Student: The target is a bacterial transcriptional regulator of the XRE family, possibly just one domain of it.

Target sequence: MEKITKSSGNVFKDLGFKPEESAIYTLRAELMSNLRKTIREREWTQETAAKTLGIGQSRVSDLMRGKWEKFSLDMLITLATRAGKHIDITVT

The starting binder is an antibody Fv: VH: QVQLVQSGAEVKKPGASVKVSCKAFGYTSTIQVTHWVRQAPGQGLEWVGWILLDIGRTRYAQKFQGRVTMTRDTSISTAYMELSRLRSDDTAVYYCARTNGSNYTTFYSWGQGTMVTVSS VL: DIQMTQSPSSVSASVGDRVTIACQASQYISNKLNWYQQRPGKAPQLLIYAASNLHSGVPSRFSGSGSGTDFTLTINSLQPEDFATYYCQQFHNGIATFGGGTKLEIK

Predicted structure:
């Protein structure tokens, strides 16, 4: 059994990002990763993904290539909801 | 369990550029950081920088600032490092290494290395 | 940047010996210190993370200790496969630094 000691529990904090940046970037990164995983698991073509998500195929390609800068948090929530995901945000 | 496979050896002339690739197999779905580390013949390990694969943000060691560019294509689980204006003292083996999803300060997986030789 | 100083730069030892390798940080890094083994012609491999935790599959003859600025790697009862170069590494505020390495040679 490998014991893992967390340095901070958040990749952006470990890399030296400001707390407010880390909060937003964490959500955007998680949503993008989930969307890409969903597209792969459902074996959607880029055409099928585009139709389902309500965006152009070039935007699907951007998503799959990790063009993070082209997707705001608002857009990612919208796309995830269209993919049938339920989004819950917990503030502690 | 992540395996990292790097592109093949390169021979370059001074002033040229080189682009090394690092493809991951056995990928997890968590946020991923890829580091690049080089080792000149008979010398120690030298950190070049990292790229945060999911968002493309980078940090480079000061020595390489302005000459190195790290990119990625997440659709094929591949990171890239490009080094420009090559000099003979850039001759080294270039490694990629990855952290895991719970400890971003530790290099758990290493590629096999890519020898880059810079000679006139 | 945090400088990492390893000592000794090389050590000769025999199979069965106990060897201790030191690593010193130029400033406080808590327990955020990793150890790697590099066999000749091979990529480095993780041995120990967070100063004292053995990576999966690493033999129990390896141990790490230390906190703050002073760290050690200990190898009890050296085996033939342990003759390699060992590196410490820290990562703080987005920047990684390696020690200079310690080459462990057969006597």
């Amino acid at each position: 059994m490998e014991k893992i000691t967390k340095s901070s529990g958040n990749v952006f904090k470990d890399l030296g990002f400001k707390p407010e940046e880390s909060a937003i970037y964490t959500l955007r990164a998680e949503l993008m990763s989930n969307l890409r995983k969903t597209i792969r698991e459902r074996e959607w073509t880029q055409e099928t993904a585009a139709k389902t998500l309500g965006i152009g195929q070039s935007r699907v390609s951007d998503l799959m290539r990790g063009k993070w800068e082209k997707f705001s948090l608002d857009m990612l929530i919208t796309l995830a909801t269209r993919a049938g995901k339920h989004i819950d945000i917990t503030v502690t | 369990q992540v395996q990292l496979v790097q592109s093949g050896a390169e021979v370059k002339k001074p002033g040229a550029s080189v682009k090394v690739s690092c493809k991951a197999f056995g990928y997890t779905s968590t946020i991923q950081v890829t580091h690049w580390v080089r080792q000149a013949p008979g010398q120690g390990l030298e950190w070049v920088g990292w790229i945060l694969l999911d968002i493309g943000r980078t940090r480079y060691a000061q020595k390489f600032q302005g000459r190195v560019t790290m990119t990625r294509d997440t659709s094929i689980s591949t990171a890239y490092m490009e080094l420009s204006r090559l000099r003979s003292d850039d001759t080294a083996v270039y490694y990629c290494a990855r952290t895991n999803g719970s400890n971003y300060t530790t290099f758990y997986s290493w590629g096999q290395g890519t020898m880059v030789t810079v000679s006139s | 940047d945090i400088q990492m100083t390893q000592s000794p730069s090389s050590v000769s030892a025999s199979v069965g010996d106990r060897v201790t390798i030191a690593c010193q940080a130029s400033q406080y890094i808590s327990n955020k210190l990793n150890w790697y083994q590099q066999r000749p012609g091979k990529a480095p491999q993780l041995l120990i993370y967070a100063a004292s935790n053995l990576h999966s599959g690493v033999p129990s003859r390896f141990s790490g200790s230390g906190s703050g600025t002073d760290f050690t790697l200990t190898i009890n009862s050296l085996q033939p496969e342990d003759f390699a170069t060992y590196y410490c590494q820290q990562f703080h505020n987005g920047i990684a630094t390696f020690g200079g390495g310690t080459k462990l040679e057969i006597k």

Where is the site?

Tutor: It spans the target's helices and loops, taking in Val11 to Phe17, Glu21 to Arg40, and Arg65 to Glu69. I label binder residues heavy or light, numbered sequentially along each chain; unlabelled residues are the target's. All structures and outcomes here come from computed predictions of the interface, not measurements.

Student: What does heavy D54N do in the first round?

Tutor: Predicted affinity rises, and this design becomes the parent. Heavy Asp54 only grazes Gly66 and Trp68, whereas asparagine hydrogen-bonds to the Gly66 backbone and rests against Trp68. A neutral amide that can donate a hydrogen bond probably suits this loop better than a carboxylate.

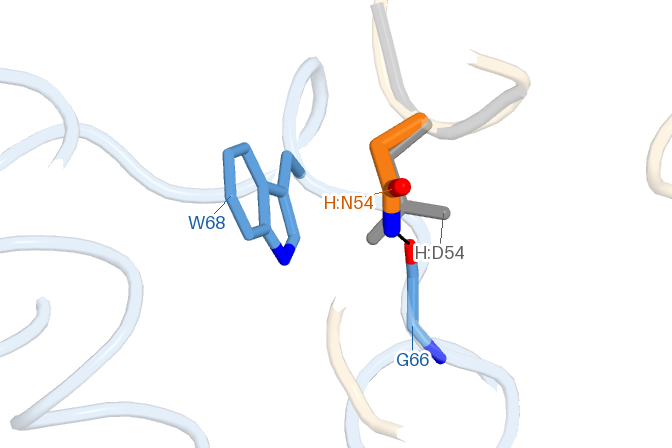
Heavy D54N near Gly66 and Trp68, with the old binder laid onto the new pose (old side chain gray, new orange, target residues blue). The close-ups each come from a single predicted structure, whose polar contacts are dashed; the text counts only contacts that most of the models share.

Student: And heavy Y27T + heavy R57W?

Tutor: Predicted affinity falls sharply. In the parent, heavy Tyr27 skims Arg40, while heavy Arg57 lies against Phe17 and forms a salt bridge with Glu21. Tryptophan cannot supply that charge, but the variant has no reliable pose, so the cause is uncertain.

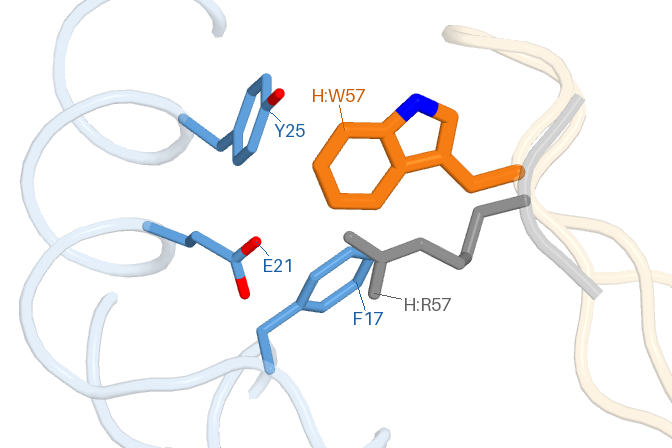
Heavy R57W with Phe17, Glu21 and Tyr25.

Student: What about heavy L52I + heavy R57K?

Tutor: It comes out behind in the prediction. The pose shifts, and heavy Ile52 adds Leu15 and Phe17 to leucine's Phe12 contact. Heavy Lys57 keeps Phe17 and hydrogen-bonds to Tyr25, but loses the Glu21 salt bridge, which may outweigh those gains.

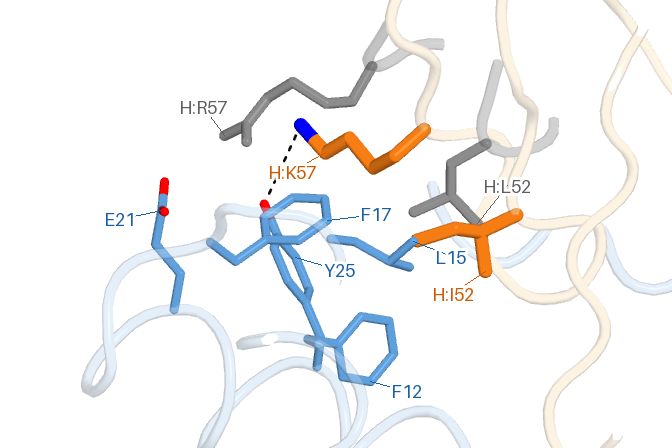
Heavy L52I + heavy R57K with Phe12, Leu15, Phe17, Glu21 and Tyr25.

Student: Heavy Y27Q?

Tutor: The substitution is predicted to be harmless but no improvement, so the parent stays. Tyrosine hardly reaches Arg40 and glutamine makes no lasting contact, suggesting this position contributes little.

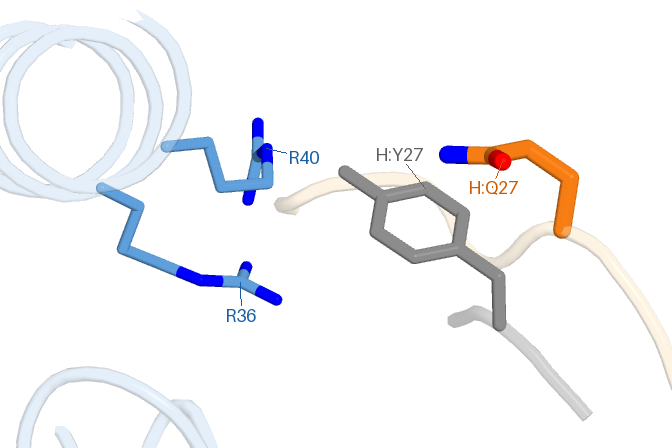
Heavy Y27Q near Arg36 and Arg40.

Student: How does heavy N54H + light N93L fare?

Tutor: It is predicted to be very harmful. It replaces the heavy asparagine bonded to Gly66 and a light asparagine that brushes Asp14, Leu15 and Gly16. Losing that bond is a plausible cause, but the variant cannot be placed with confidence.

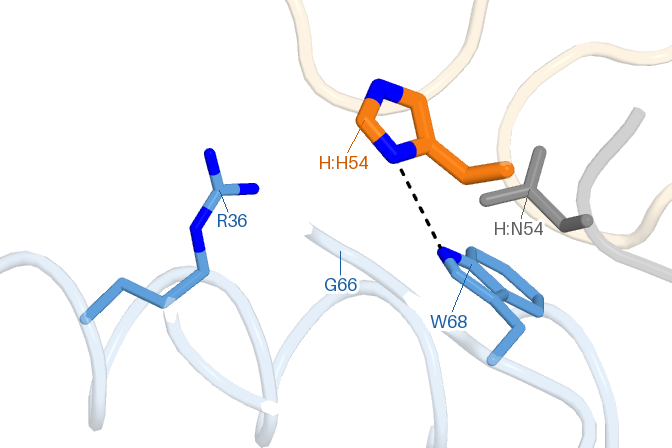
Heavy N54H with Arg36, Gly66 and Trp68.

Student: And heavy N54D + light H92D?

Tutor: This lands far behind in the prediction. Heavy Asp54 gives up the Gly66 bond and Trp68 packing, light Asp92 loses histidine's faint contact with Asp14, and the pose moves. That agrees with the first round, though an added acid near Asp14 may also hurt.

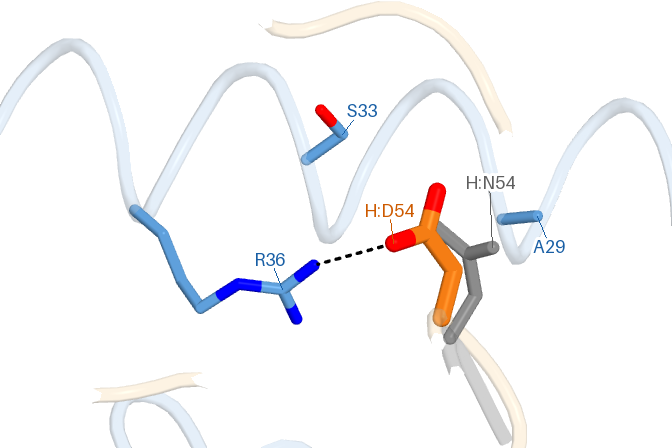
Heavy N54D with Ala29, Ser33 and Arg36, the old binder laid onto the new pose.

Student: What happens with heavy T30H + heavy N54R?

Tutor: Predicted affinity falls. Heavy Thr30 touches Ser33 and Trp68 and hydrogen-bonds to Arg36; histidine keeps Trp68 but leaves the other two for Gly66. Heavy Arg54 trades asparagine's contacts for Lys67 and a Glu69 salt bridge, which apparently do not compensate.

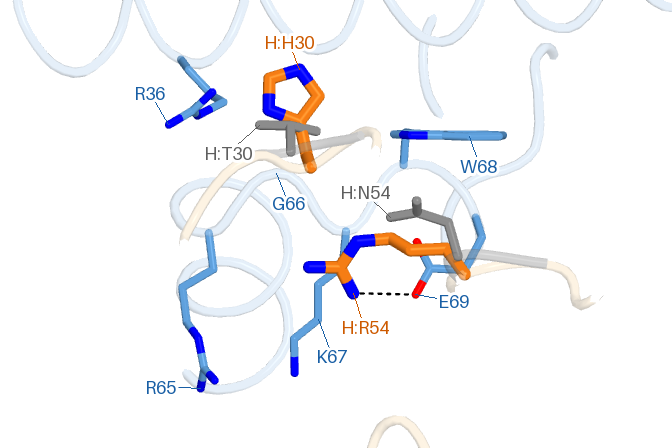
Heavy T30H + heavy N54R with Arg36 and Arg65 to Glu69, the old binder laid onto the new pose.

Student: Heavy V33S + heavy R57L?

Tutor: The pair is predicted to be strongly harmful. Serine is a poor stand-in for valine against the hydrophobic Leu15, and leucine cannot pair with Glu21. Either could matter, but no trustworthy pose emerges to show it.

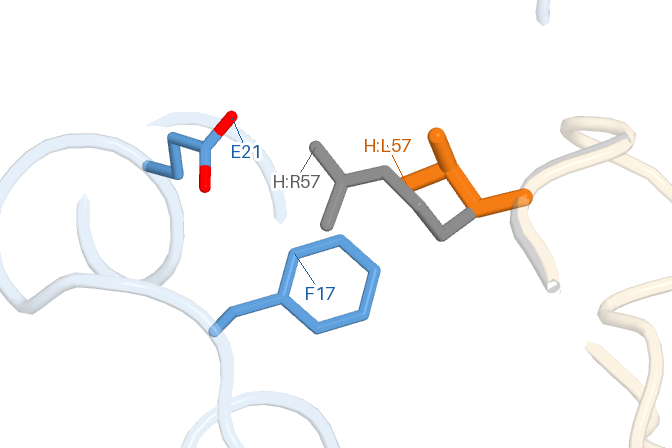
Heavy R57L with Phe17 and Glu21, the variant laid onto the parent's pose.

Student: What about heavy T30L + heavy I31M?

Tutor: The prediction puts it behind the parent. In a shifted pose, heavy Leu30 touches Arg36 without threonine's hydrogen bond. Heavy Met31 keeps Phe12 and Ala29 but loses Val11 and Trp68. Compact, branched side chains seem to fit better here.

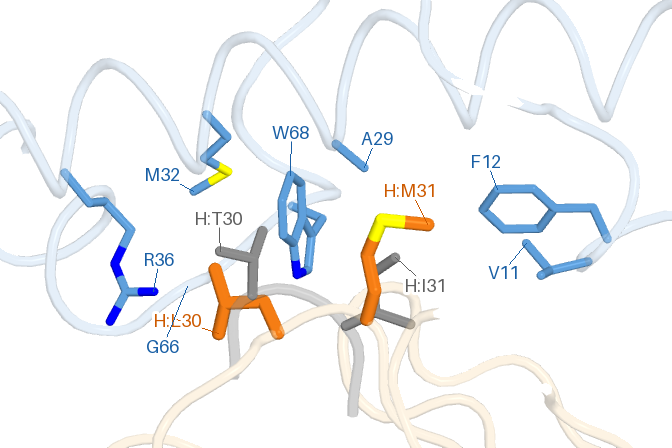
Heavy T30L + heavy I31M amid Val11, Phe12, Ala29, Arg36 and Trp68.

Student: And light F91Y + light G94F?

Tutor: Predicted affinity falls. Light Tyr91 loses phenylalanine's packing against Asp14 and Leu15. Light Phe94 lies along Asp14, Leu15 and Gly16, but lacks glycine's backbone-to-backbone hydrogen bond with Asp14. Either loss could be responsible.

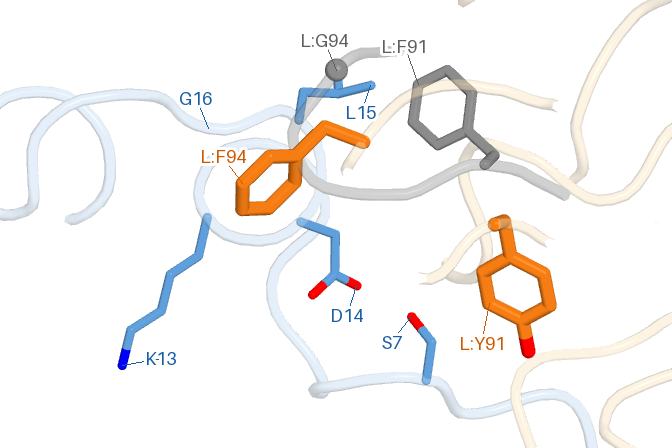
Light F91Y + light G94F near Asp14, Leu15 and Gly16.

Student: What does light G94L do alone?

Tutor: It is predicted to be harmful. Leucine gains contact with Leu15, but the Asp14 backbone bond disappears and the binder shifts. Both replacements lose that bond, suggesting glycine lets the two backbones approach closely.

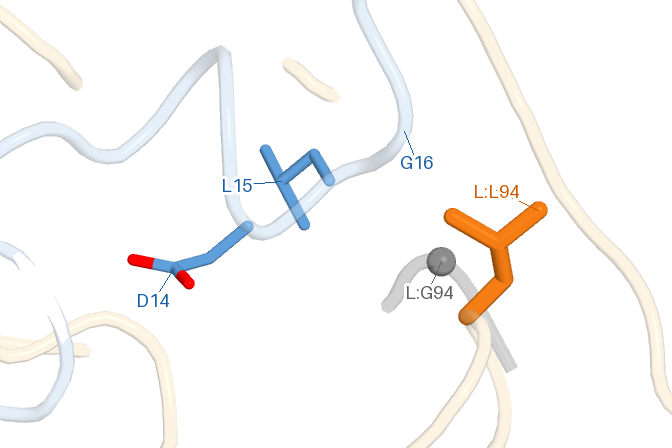
Light G94L beside Asp14, Leu15 and Gly16.

Student: Heavy R57K + heavy R59L?

Tutor: This round comes out behind in the prediction. Heavy position 59 only brushes Leu15 with either residue. Heavy Lys57 retains Phe17 but again misses Glu21, so arginine's reach and shape probably matter as well as its charge.

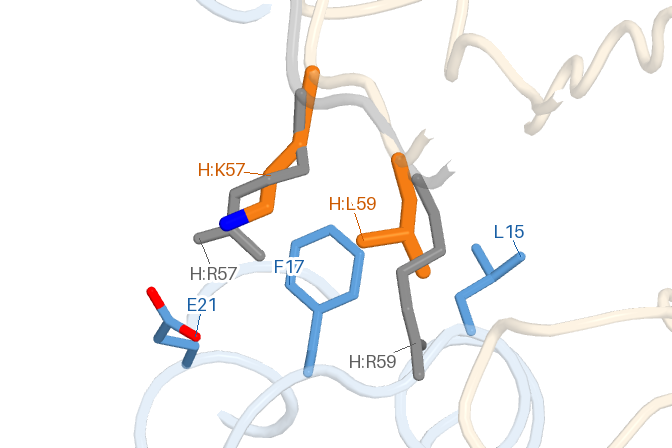
Heavy R57K + heavy R59L with Leu15, Phe17 and Glu21.

Student: How about heavy I31V + heavy T105I?

Tutor: The pair is predicted to be helpful, giving a new parent. Heavy Val31 keeps Val11 and Trp68 while letting go of Phe12 and Ala29. Heavy Ile105 packs against Asp14, which threonine scarcely reaches. That packing may help, but neither substitution is tested alone.

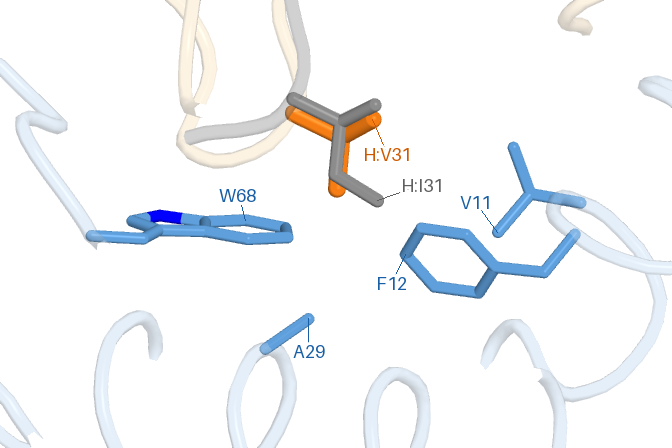
Heavy I31V with Val11, Phe12, Ala29 and Trp68.

Student: And heavy S29F + heavy R57S?

Tutor: Predicted affinity falls steeply. Heavy position 29 stays marginal to Arg36. Heavy Ser57 still meets Phe17 but loses the Glu21 salt bridge, and heavy Ile55 also comes away from Phe17. Those losses are the likelier explanation.

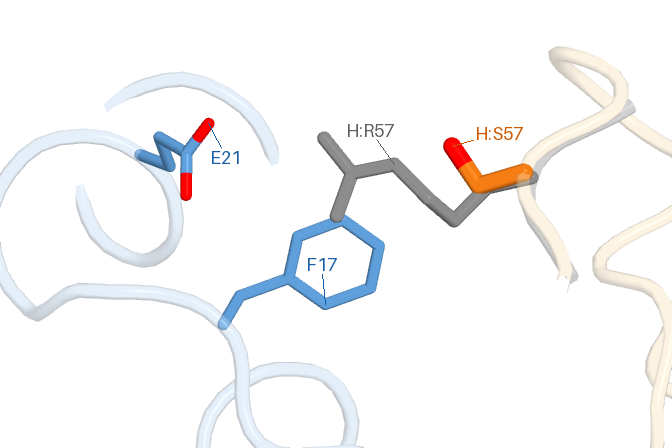
Heavy R57S near Phe17 and Glu21.

Student: What of heavy S29A + heavy N54S?

Tutor: It ends up far behind in the prediction. Again, little changes at heavy position 29. Heavy Ser54 still touches Trp68, but loses asparagine's hydrogen bonds to the Gly66 and Trp68 backbones. Serine may be too short to hold this loop.

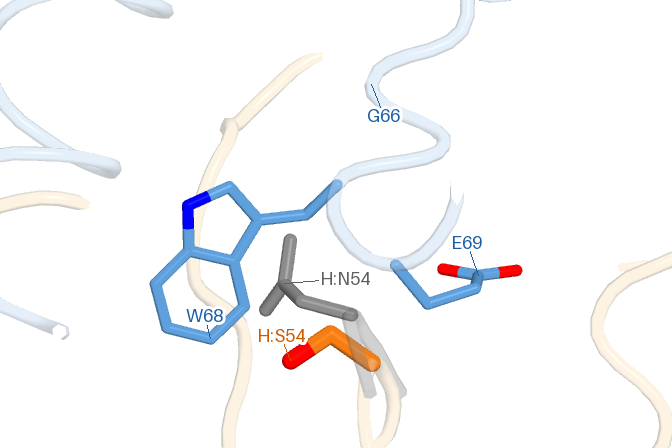
Heavy N54S with Gly66, Trp68 and Glu69.

Student: Heavy T99D + light H92N?

Tutor: Predicted affinity rises, and both substitutions join the parent. Their own contacts do not explain why: heavy position 99 has no steady contact, and light position 92 skims Asp14 before and after. Nearby, light Asn93 gains a backbone bond with Asp14, although some heavy-chain contacts disappear, including heavy Ile105 against Asp14.

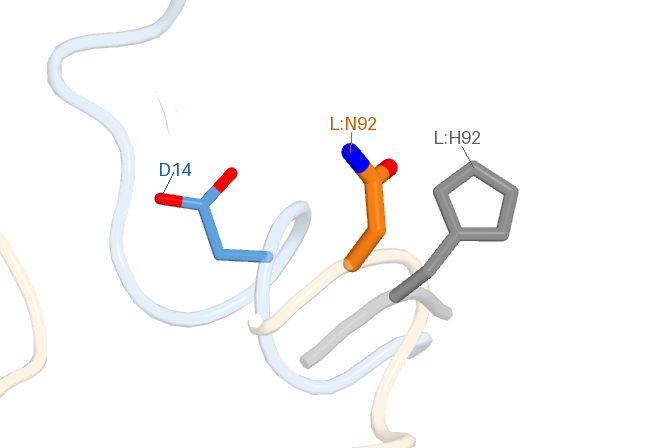
Light H92N beside Asp14.

Student: What does heavy W50R do?

Tutor: It is predicted to be very harmful. Arginine touches Leu15, as tryptophan does, and even hydrogen-bonds to its backbone. However, heavy Val31 and heavy Asn54 each lose an interaction with Trp68. A flexible, charged side chain probably cannot replace the broad ring beside this hydrophobic patch.

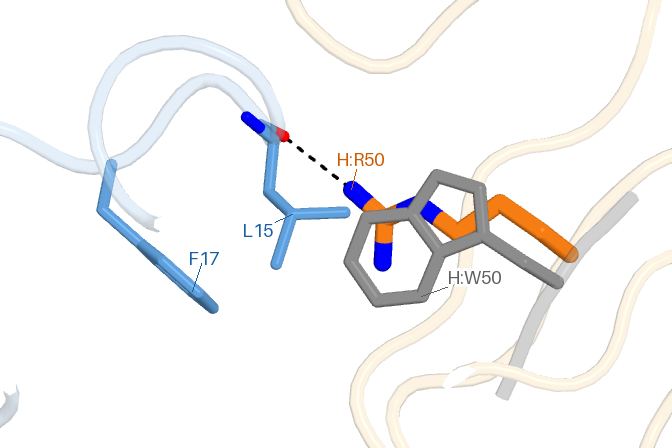
Heavy W50R with Leu15 and Phe17.

Student: And heavy I55V + light N93Y?

Tutor: There is a large fall in predicted affinity. Heavy Ile55 spans Phe17, Tyr25 and Trp68, while the shorter valine reaches only Trp68. Light Tyr93 loses the backbone bond with Asp14. Both losses may contribute.

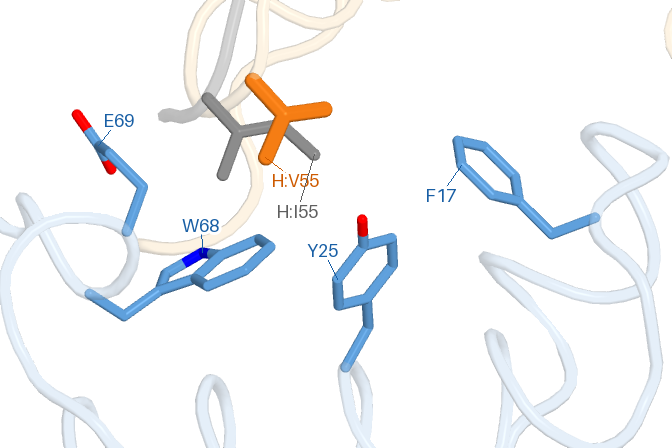
Heavy I55V with Phe17, Tyr25, Trp68 and Glu69.

Student: Which design is best overall?

Tutor: The one carrying heavy I31V + heavy D54N + heavy T99D + heavy T105I + light H92N, which comes out far ahead of the start in the prediction.

Its sequence: VH: QVQLVQSGAEVKKPGASVKVSCKAFGYTSTVQVTHWVRQAPGQGLEWVGWILLNIGRTRYAQKFQGRVTMTRDTSISTAYMELSRLRSDDTAVYYCARDNGSNYITFYSWGQGTMVTVSS VL: DIQMTQSPSSVSASVGDRVTIACQASQYISNKLNWYQQRPGKAPQLLIYAASNLHSGVPSRFSGSGSGTDFTLTINSLQPEDFATYYCQQFNNGIATFGGGTKLEIK

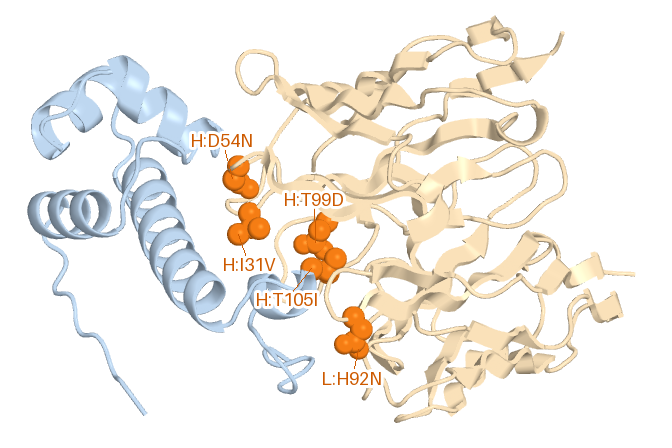
The final complex, with the target pale blue, the binder pale orange, and side chains that differ from the start as orange spheres.

Student: So what does this target want from a binder?

Tutor: The predictions favor close hydrophobic packing surrounded by well-placed polar contacts. In the final design, heavy Val31, heavy Leu52 and heavy Ile55 together cover Val11, Phe12, Phe17, Tyr25 and Trp68. Heavy Val33, heavy Trp50, heavy Ile105 and light Phe91 gather around Leu15.

For polar contacts, they favor heavy Asn54 against the Gly66 and Trp68 backbones, heavy Arg57 paired with Glu21, and heavy Thr30 bonded to Arg36. Light Asn93 and light Gly94 hold Asp14 backbone to backbone.

Single substitutions argue against aspartate at heavy 54, arginine at heavy 50 and bulk at light 94. Paired ones argue, less directly, against replacing heavy Arg57, even with lysine, enlarging heavy Thr30 or shortening heavy Ile55.